The target is 2-amino-4-hydroxy-6-hydroxymethyldihydropteridine diphosphokinase, an enzyme of folate synthesis, here from Actinomycetes. Its site spans helices, strands and loops, and mixes charged side chains with aromatic and aliphatic ones.

Target sequence: MRAVISAGSNMEDSRAHLASVRAHFADVLVAASSLYATAPWGKTDQPDFLNQSLLIDAPLSPSQLLHQCQALEAAANRVRIERWGPRTLDVDIVDIEGFTSDDPVLTVPHPRAHLRAFVLAPWLELDPDATLGGERVADLLAGLDAEEREGVRRLED

The starting design is a 63-residue minibinder with two helices: DEEIEFVREALETVITALNILYDMEPKSPEEAEAQQRIISALKNIRWALRFELERLEREAARR

Folding the sequences together gives this model.
């Protein structure tokens, strides 16, 4: 099963949390995107939100993949410095090749992916020919509001 | 701005609820299924609130 995973974090060591997601999928990882940052709007001292997308090819059912994504989120929560703080690790299924679902628990493709540059830009890096619901990811990204497109930047390193 | 603060508080509340749920260990397959339903719903709400918050902050920056 080939799937696209979007991982994002604004936790204090967000790079390490994203690295843990990659490490979890290392045996099935086809490609990982660059890190992408979303800058805070207005005047804020909050850290950037970092995103990275993964392309995996794994012998998992969609439900098994969802369980693993949630387990990674739970593990990050257990090691957080501030137990009930607002910082997070998010691990989301964006798309599964050859599979669709309207199940609210496991909606595939992700119902909001087409709205967000932090999903579409890393995905386009992984696969220039990617499609989401029959539309090219390149076209979806180009069609976003300029502020949405420009609000995400690819990081070097 | 009252609207920005309201949406930010809502987003932080949803994140806190997710953190609480991640701390819970289900005791049965039925509890695990219910937990997944609630987590999925809250993650969807978080996506919507983050989008709304960013929209409101962009509007405020233009004023």
């Amino acid at each position: 099963m080939r799937a696209v995973i979007s991982a994002g974090s604004n936790m204090e060591d967000s790079r390490a949390h994203l690295a843990s997601v990659r490490a979890h999928f290392a045996d099935v990882l086809v490609a990982a995107s660059s890190l992408y940052a979303t800058a805070p709007w207005g005047k804020t001292d909050q850290p950037d939100f970092l995103n990275q997308s993964l392309l995996i090819d794994a012998p998992l059912s969609p439900s098994q993949l969802l369980h693993q994504c949630q387990a990674l989120e739970a593990a990050a929560n257990r090691v957080r410095i501030e137990r009930w703080g607002p910082r997070t690790l998010d691990v989301d299924i964006v798309d599964i090749e050859g599979f669709t679902s309207d199940d609210p628990v496991l909606t595939v493709p992700h119902p909001r992916a087409h709205l967000r540059a932090f999903v579409l830009a890393p995905w386009l890096e992984l696969d220039p020919d990617a499609t989401l619901g029959g539309e090219r990811v390149a076209d979806l990204l180009a069609g976003l509001d300029a502020e949405e497109r420009e609000g995400v930047r690819r990081l070097e390193d | 701005d009252e609207e920005i603060e309201f949406v930010r508080e809502a987003l932080e509340t949803v994140i806190t609820a997710l953190n609480i749920l991640y701390d819970m260990e289900p005791k049965s397959p039925e509890e695990a299924e219910a937990q997944q339903r609630i987590i999925s719903a809250l993650k969807n709400i978080r996506w919507a609130l983050r989008f709304e918050l960013e929209r409101l902050e962009r509007e405020a920056a233009r004023r």

Every structure and outcome here is a computational prediction, and none comes from an assay. Each trial makes one or more swaps in the baseline, the best design so far, and only an improvement is carried forward.

Trial 1 makes the swap F51W on the binder's second helix, and the predicted effect is neutral. Both rings rest against the target's R116, so the larger one seems to add little.

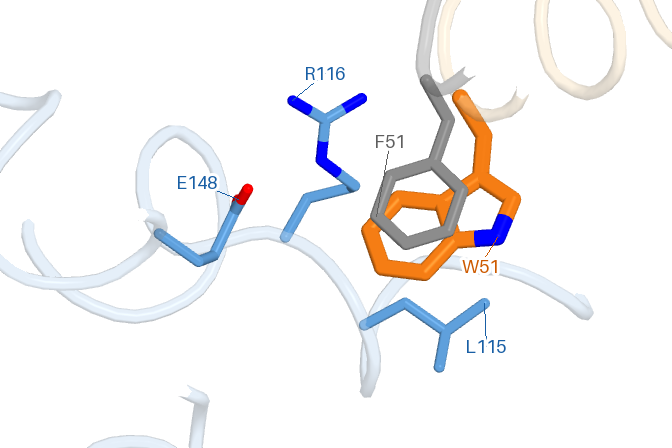
F51W beside target L115, R116 and E148, with the old side chain gray, the new one orange and the target's residues blue. Each close-up shows one of several predicted models, with close polar atoms joined by dashes; the discussion ignores those that don't recur across predictions.

Trial 2 pairs K43I with R58H, for a strongly negative predicted effect. In the baseline, the binder's K43 forms salt bridges with target E73 and D92 and a hydrogen bond to the backbone of V91, while R58 pairs with target E148. The variant cannot be placed reliably on the target. Losing those charge pairs is a likely cause, though neither swap is tested alone.

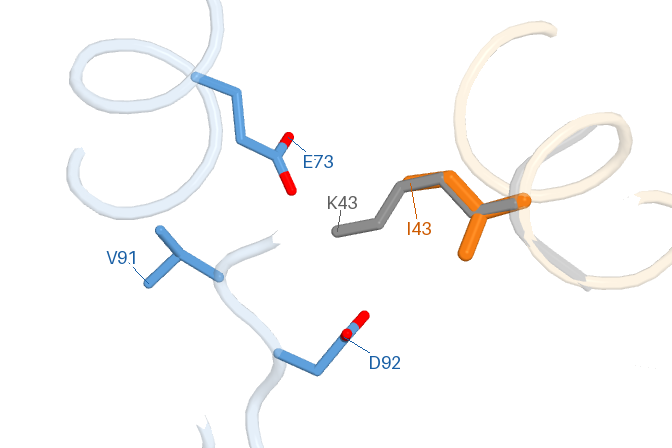
K43I, laid onto the earlier design's pose, with target E73, V91 and D92.

In trial 3, I20E and E57R together have a neutral predicted effect. Position 20 loses its contact with target W84, the new arginine finds a salt bridge with target D48, and the binder shifts. The gains and losses may simply cancel.

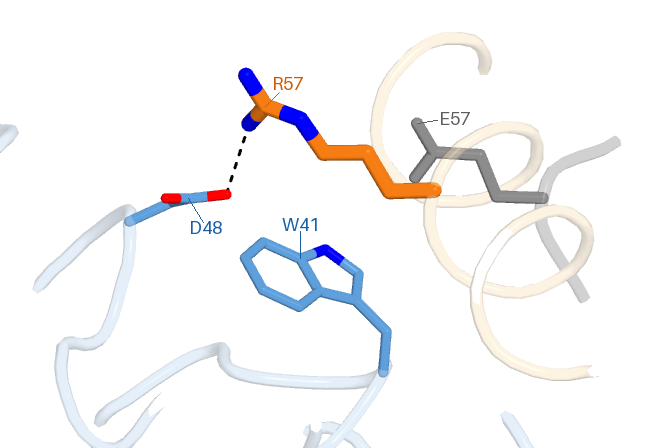
E57R with target W41 and D48.

The predicted effect of trial 4, E54V, is negative. Valine reaches the target's F49 but gives up a salt bridge to its R116. That bridge appears valuable, even though it leaves the glutamate near the like charge of target E148.

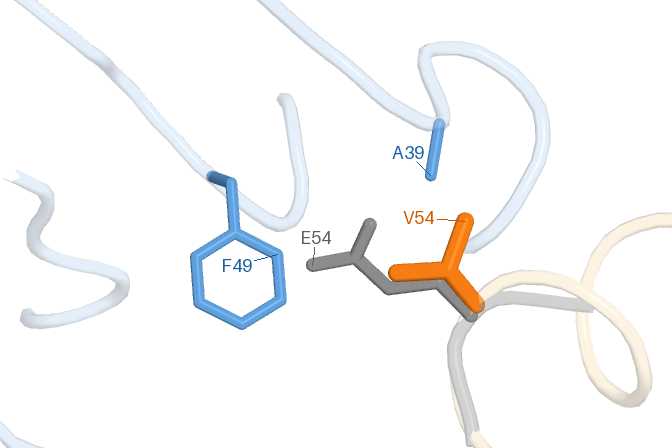
E54V with target A39 and F49, the old binder laid onto the new pose.

Trial 5 tries N19I on the first helix, with a negative predicted effect. The asparagine hydrogen-bonds to target R80 and the G85 backbone, and through its own backbone to target N77. Isoleucine still touches N77 but makes none of these bonds, and apparently offers too little in return.

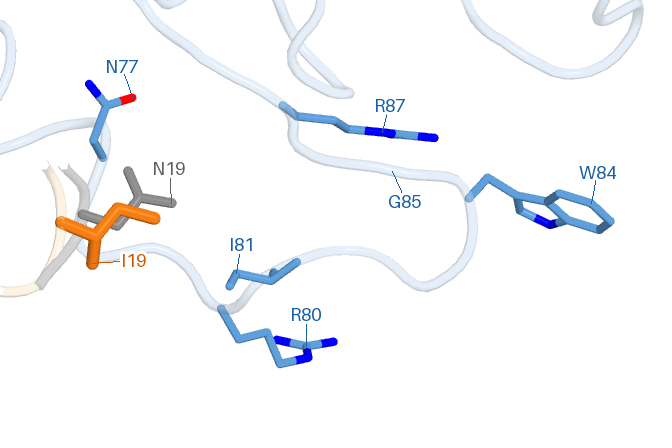
N19I among target N77, R80, W84 and G85.

For R50F, in trial 6, the predicted effect is strongly negative. The arginine lies against the target's F49 and F118, and with phenylalanine the complex has no dependable arrangement. A long, flexible, charged side chain may fit here in a way that a rigid ring cannot, even among aromatic neighbors.

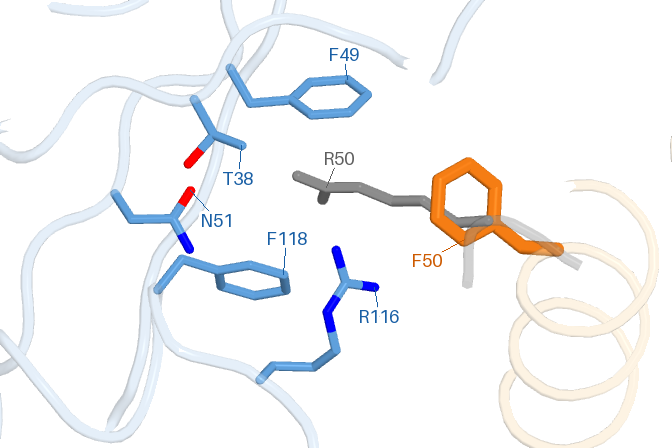
R50F with target F49, R116 and F118.

Trial 7 combines I20L and R58G, and the predicted effect is negative. Leucine fails to keep the contact with target W84, while glycine loses the salt bridge to target E148 and only grazes E147. Glycine also tends to loosen helices, but either swap could be responsible.

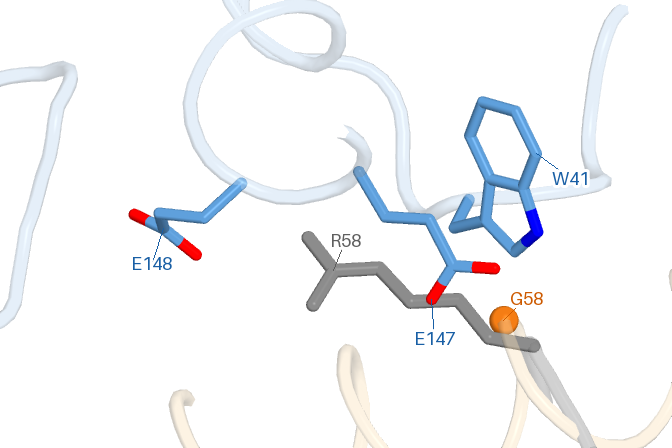
R58G near target W41, E147 and E148.

D23E, A48V and R58Y make up trial 8, whose predicted effect is negative. Valine settles against target R112, and tyrosine against target W41 and E147. However, binder positions 23, 58 and 62 lose their salt bridges to target R83, E148 and E147, respectively. The added packing does not seem to cover that cost.

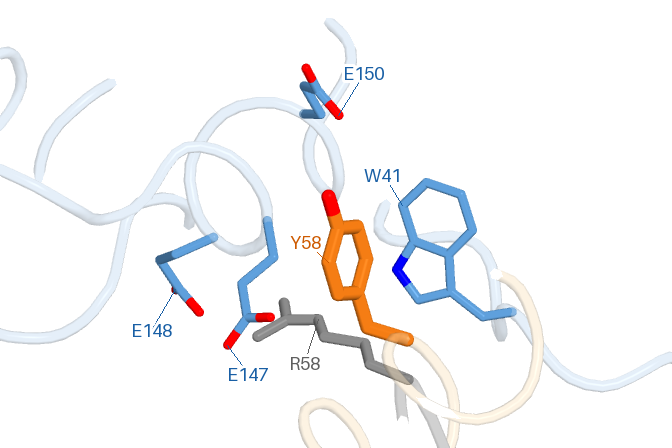
R58Y with target W41, E147, E148 and E150.

Trial 9 introduces Q36F early in the second helix, and the predicted effect is strongly positive. Glutamine already touches the target's L66 and V105. Phenylalanine keeps both, extends to target H67 and Q70, and hydrogen-bonds to Q70 through its backbone. A broad nonpolar ring probably covers this partly greasy patch better than an amide does. This design becomes the baseline.

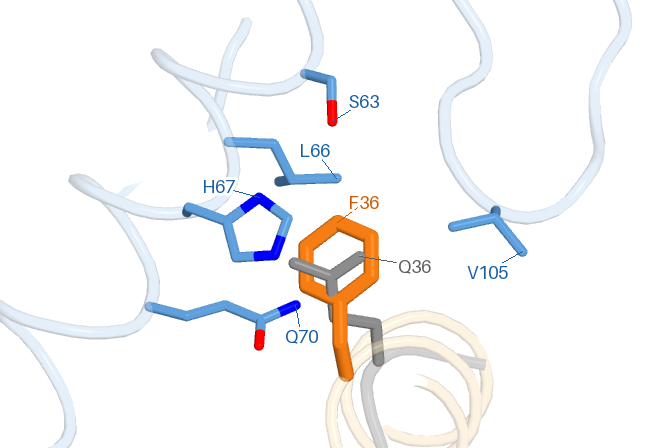
Q36F among target L66, H67, Q70 and V105.

A turn further along, trial 10 makes S40T, with a negative predicted effect. Like serine, threonine bonds to target Q70 and touches V105, but the binder's F36 loses its own contact with V105. The extra methyl group may disturb the fit of the nearby ring.

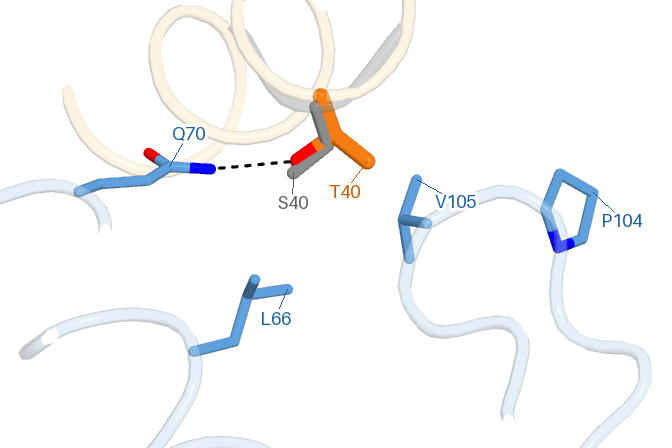
S40T with target L66, Q70, P104 and V105.

Trial 11 brings A41L and F51Y, and their predicted effect is positive. Alanine has no lasting contact, whereas leucine reaches P104 and V105 on a target loop. Tyrosine lies against target L115 and R116, just as phenylalanine does. The leucine's new hydrophobic contact is a plausible explanation, but the trial does not separate the swaps. Both join the baseline.

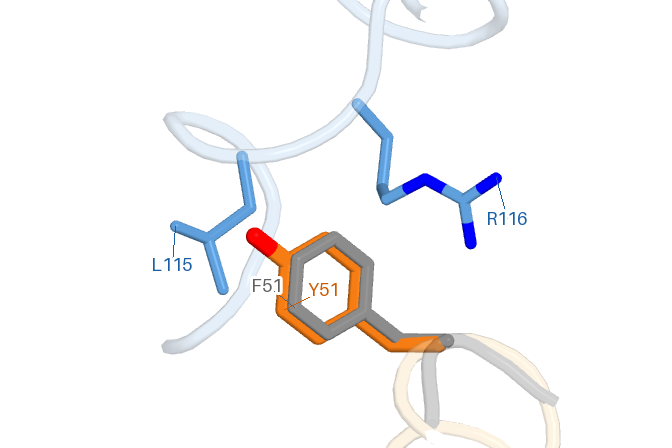
F51Y beside target L115 and R116.

With L41G and E54R, trial 12 has a negative predicted effect. Glycine gives up the packing against target P104 and V105. Arginine bonds to the backbone of target A39, but replaces the salt bridge to target R116 with two positive charges close together. Both changes could plausibly hurt.

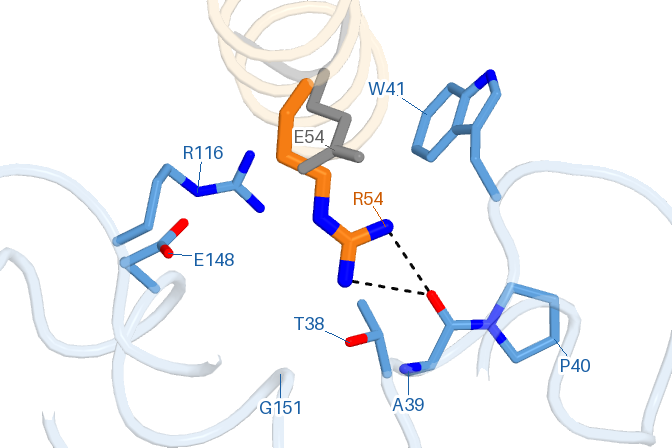
E54R with target A39, W41, R116 and E148.

Trial 13 makes N19L, I20W and I39F, and the predicted effect is negative. Leucine and tryptophan both lie against target W84, and phenylalanine against target Q70 and E73. Position 19 loses its hydrogen bonds to target N77 and R80, however, and the binder's L11 and I15 come away from target W41. The extra bulk may seat the first helix less well.

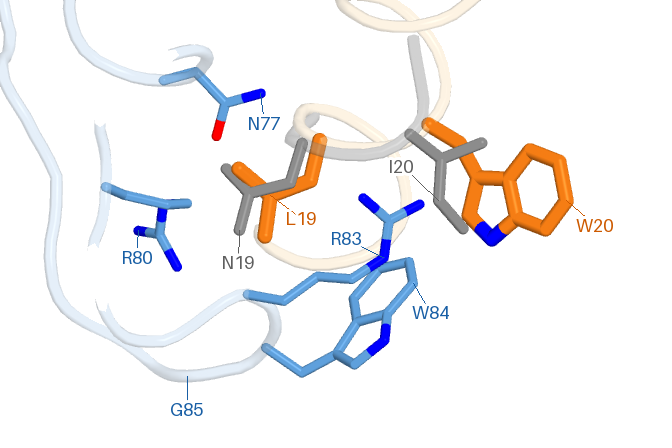
N19L and I20W near target N77, R80, R83 and W84.

In trial 14, K43N and E57T yield a negative predicted effect. The short, uncharged asparagine loses the lysine's bonds to target E73, V91 and D92. Threonine touches target W41 but drops the hydrogen bonds to the backbone of the target's G42 and K43. Alongside trial 2, this suggests that the binder's lysine matters, though both trials include a second swap.

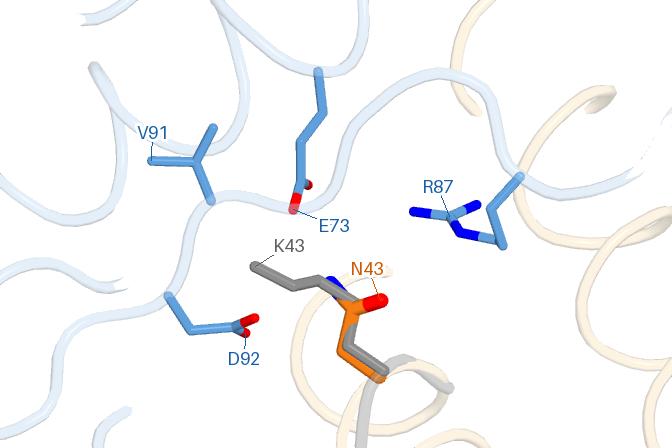
K43N with target E73, R87, V91 and D92.

Trial 15 combines L41E, R50L and Y51F, for a strongly negative predicted effect. Glutamate only brushes the nonpolar P104 and V105 of the target. Leucine at position 50 keeps target W41 and picks up R87, but loses F49 and F118. Position 51 keeps its partners, so suspicion falls mainly on the other two swaps.

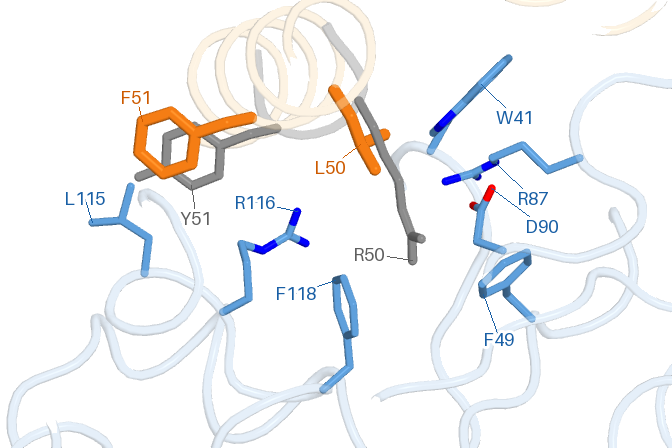
R50L and Y51F among target W41, F49, R87, L115, R116 and F118.

For trial 16, with F6R, R8E and R46K, the predicted effect is positive. Position 6 has no stable target contact before or after. Glutamate at position 8 sits more closely against target W41, and lysine preserves the salt bridge to target D90. These small differences do not clearly explain the gain. All three swaps are carried forward.

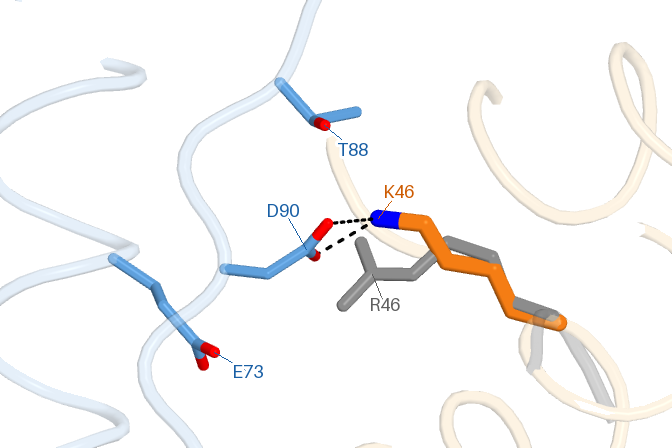
R46K with target E73, T88 and D90.

Trial 17 makes K27R in the loop between the binder's helices, and the predicted effect is neutral. The charge is unchanged, and neither side chain holds a contact with the target.

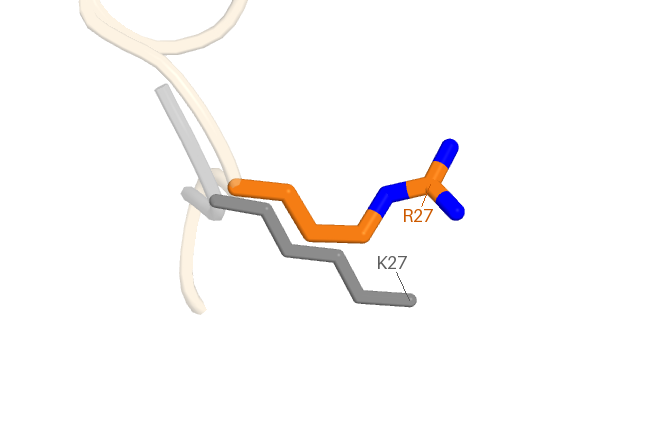
K27R, with no target residue close enough to draw.

Y22F, in trial 18, is neutral in its predicted effect. Removing the hydroxyl costs a hydrogen bond to target E73, but the ring still lies across target E73, A74 and N77. That bond therefore looks dispensable.

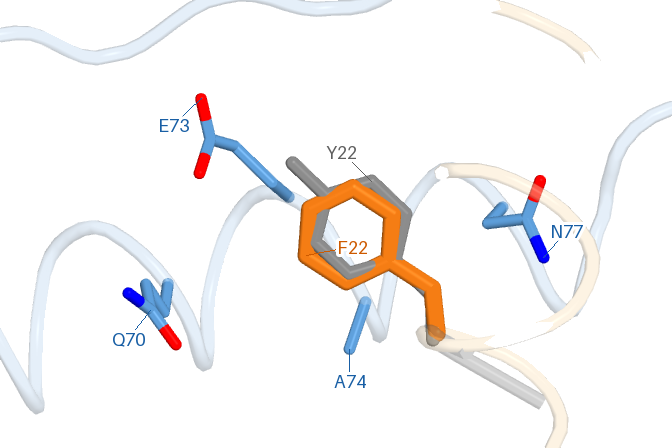
Y22F beside target Q70, E73, A74 and N77.

Trial 19 tries N19F, with a neutral predicted effect. Unlike isoleucine and leucine earlier, phenylalanine keeps the backbone hydrogen bond to target N77, and it spreads over target R80, W84 and T88. This may be why it is tolerated, although the binder's I15 loses touch with T88.

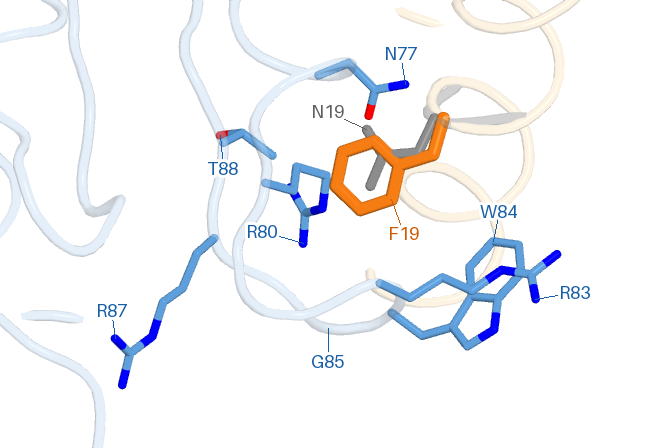
N19F among target N77, R80, W84 and T88.

The best design overall is the one from trial 16, carrying F6R, R8E, Q36F, A41L, R46K and F51Y. Their combined predicted effect relative to the start is strongly positive, and the interface is modelled with confidence.

Final sequence: DEEIERVEEALETVITALNILYDMEPKSPEEAEAQFRIISLLKNIKWALRYELERLEREAARR

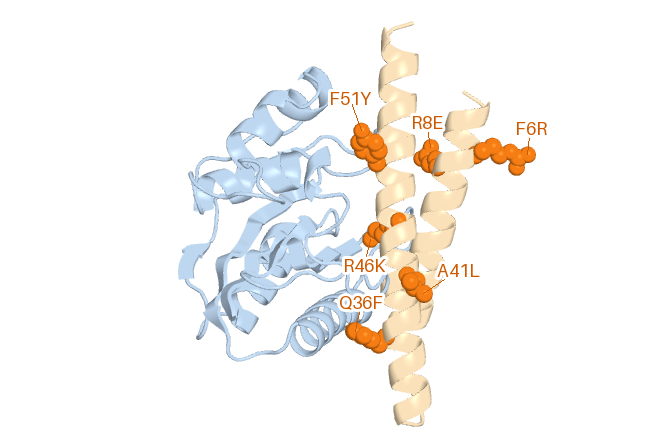
The whole final complex, with the target pale blue, the binder pale orange and the side chains that differ from the start as orange spheres.

The predictions favor a binder whose second helix combines hydrophobic packing with well-placed charges. The clearest preference is for phenylalanine at position 36, against the target's L66, H67, Q70 and V105. Beside it, they favor serine over threonine at 40 and, less certainly, leucine at 41 for the target's P104 and V105. The binder's W47 sits among target H110, R112, F118 and V119 and looks central, though no swap tests it.

Among the charges, the predictions favor arginine at binder position 50, against the target's aromatic rings, and glutamate at 54, facing target R116. Combined swaps also point to lysine at 43 for target E73 and D92, a positive charge at 46 for target D90, and arginine at 58 for target E148. On the first helix, position 19 accepts asparagine or phenylalanine, and position 22 tyrosine or phenylalanine. The swaps to avoid are those that trade these salt bridges for nonpolar contact, replace the arginine at 50 with a hydrophobic residue, or put a branched aliphatic side chain at 19.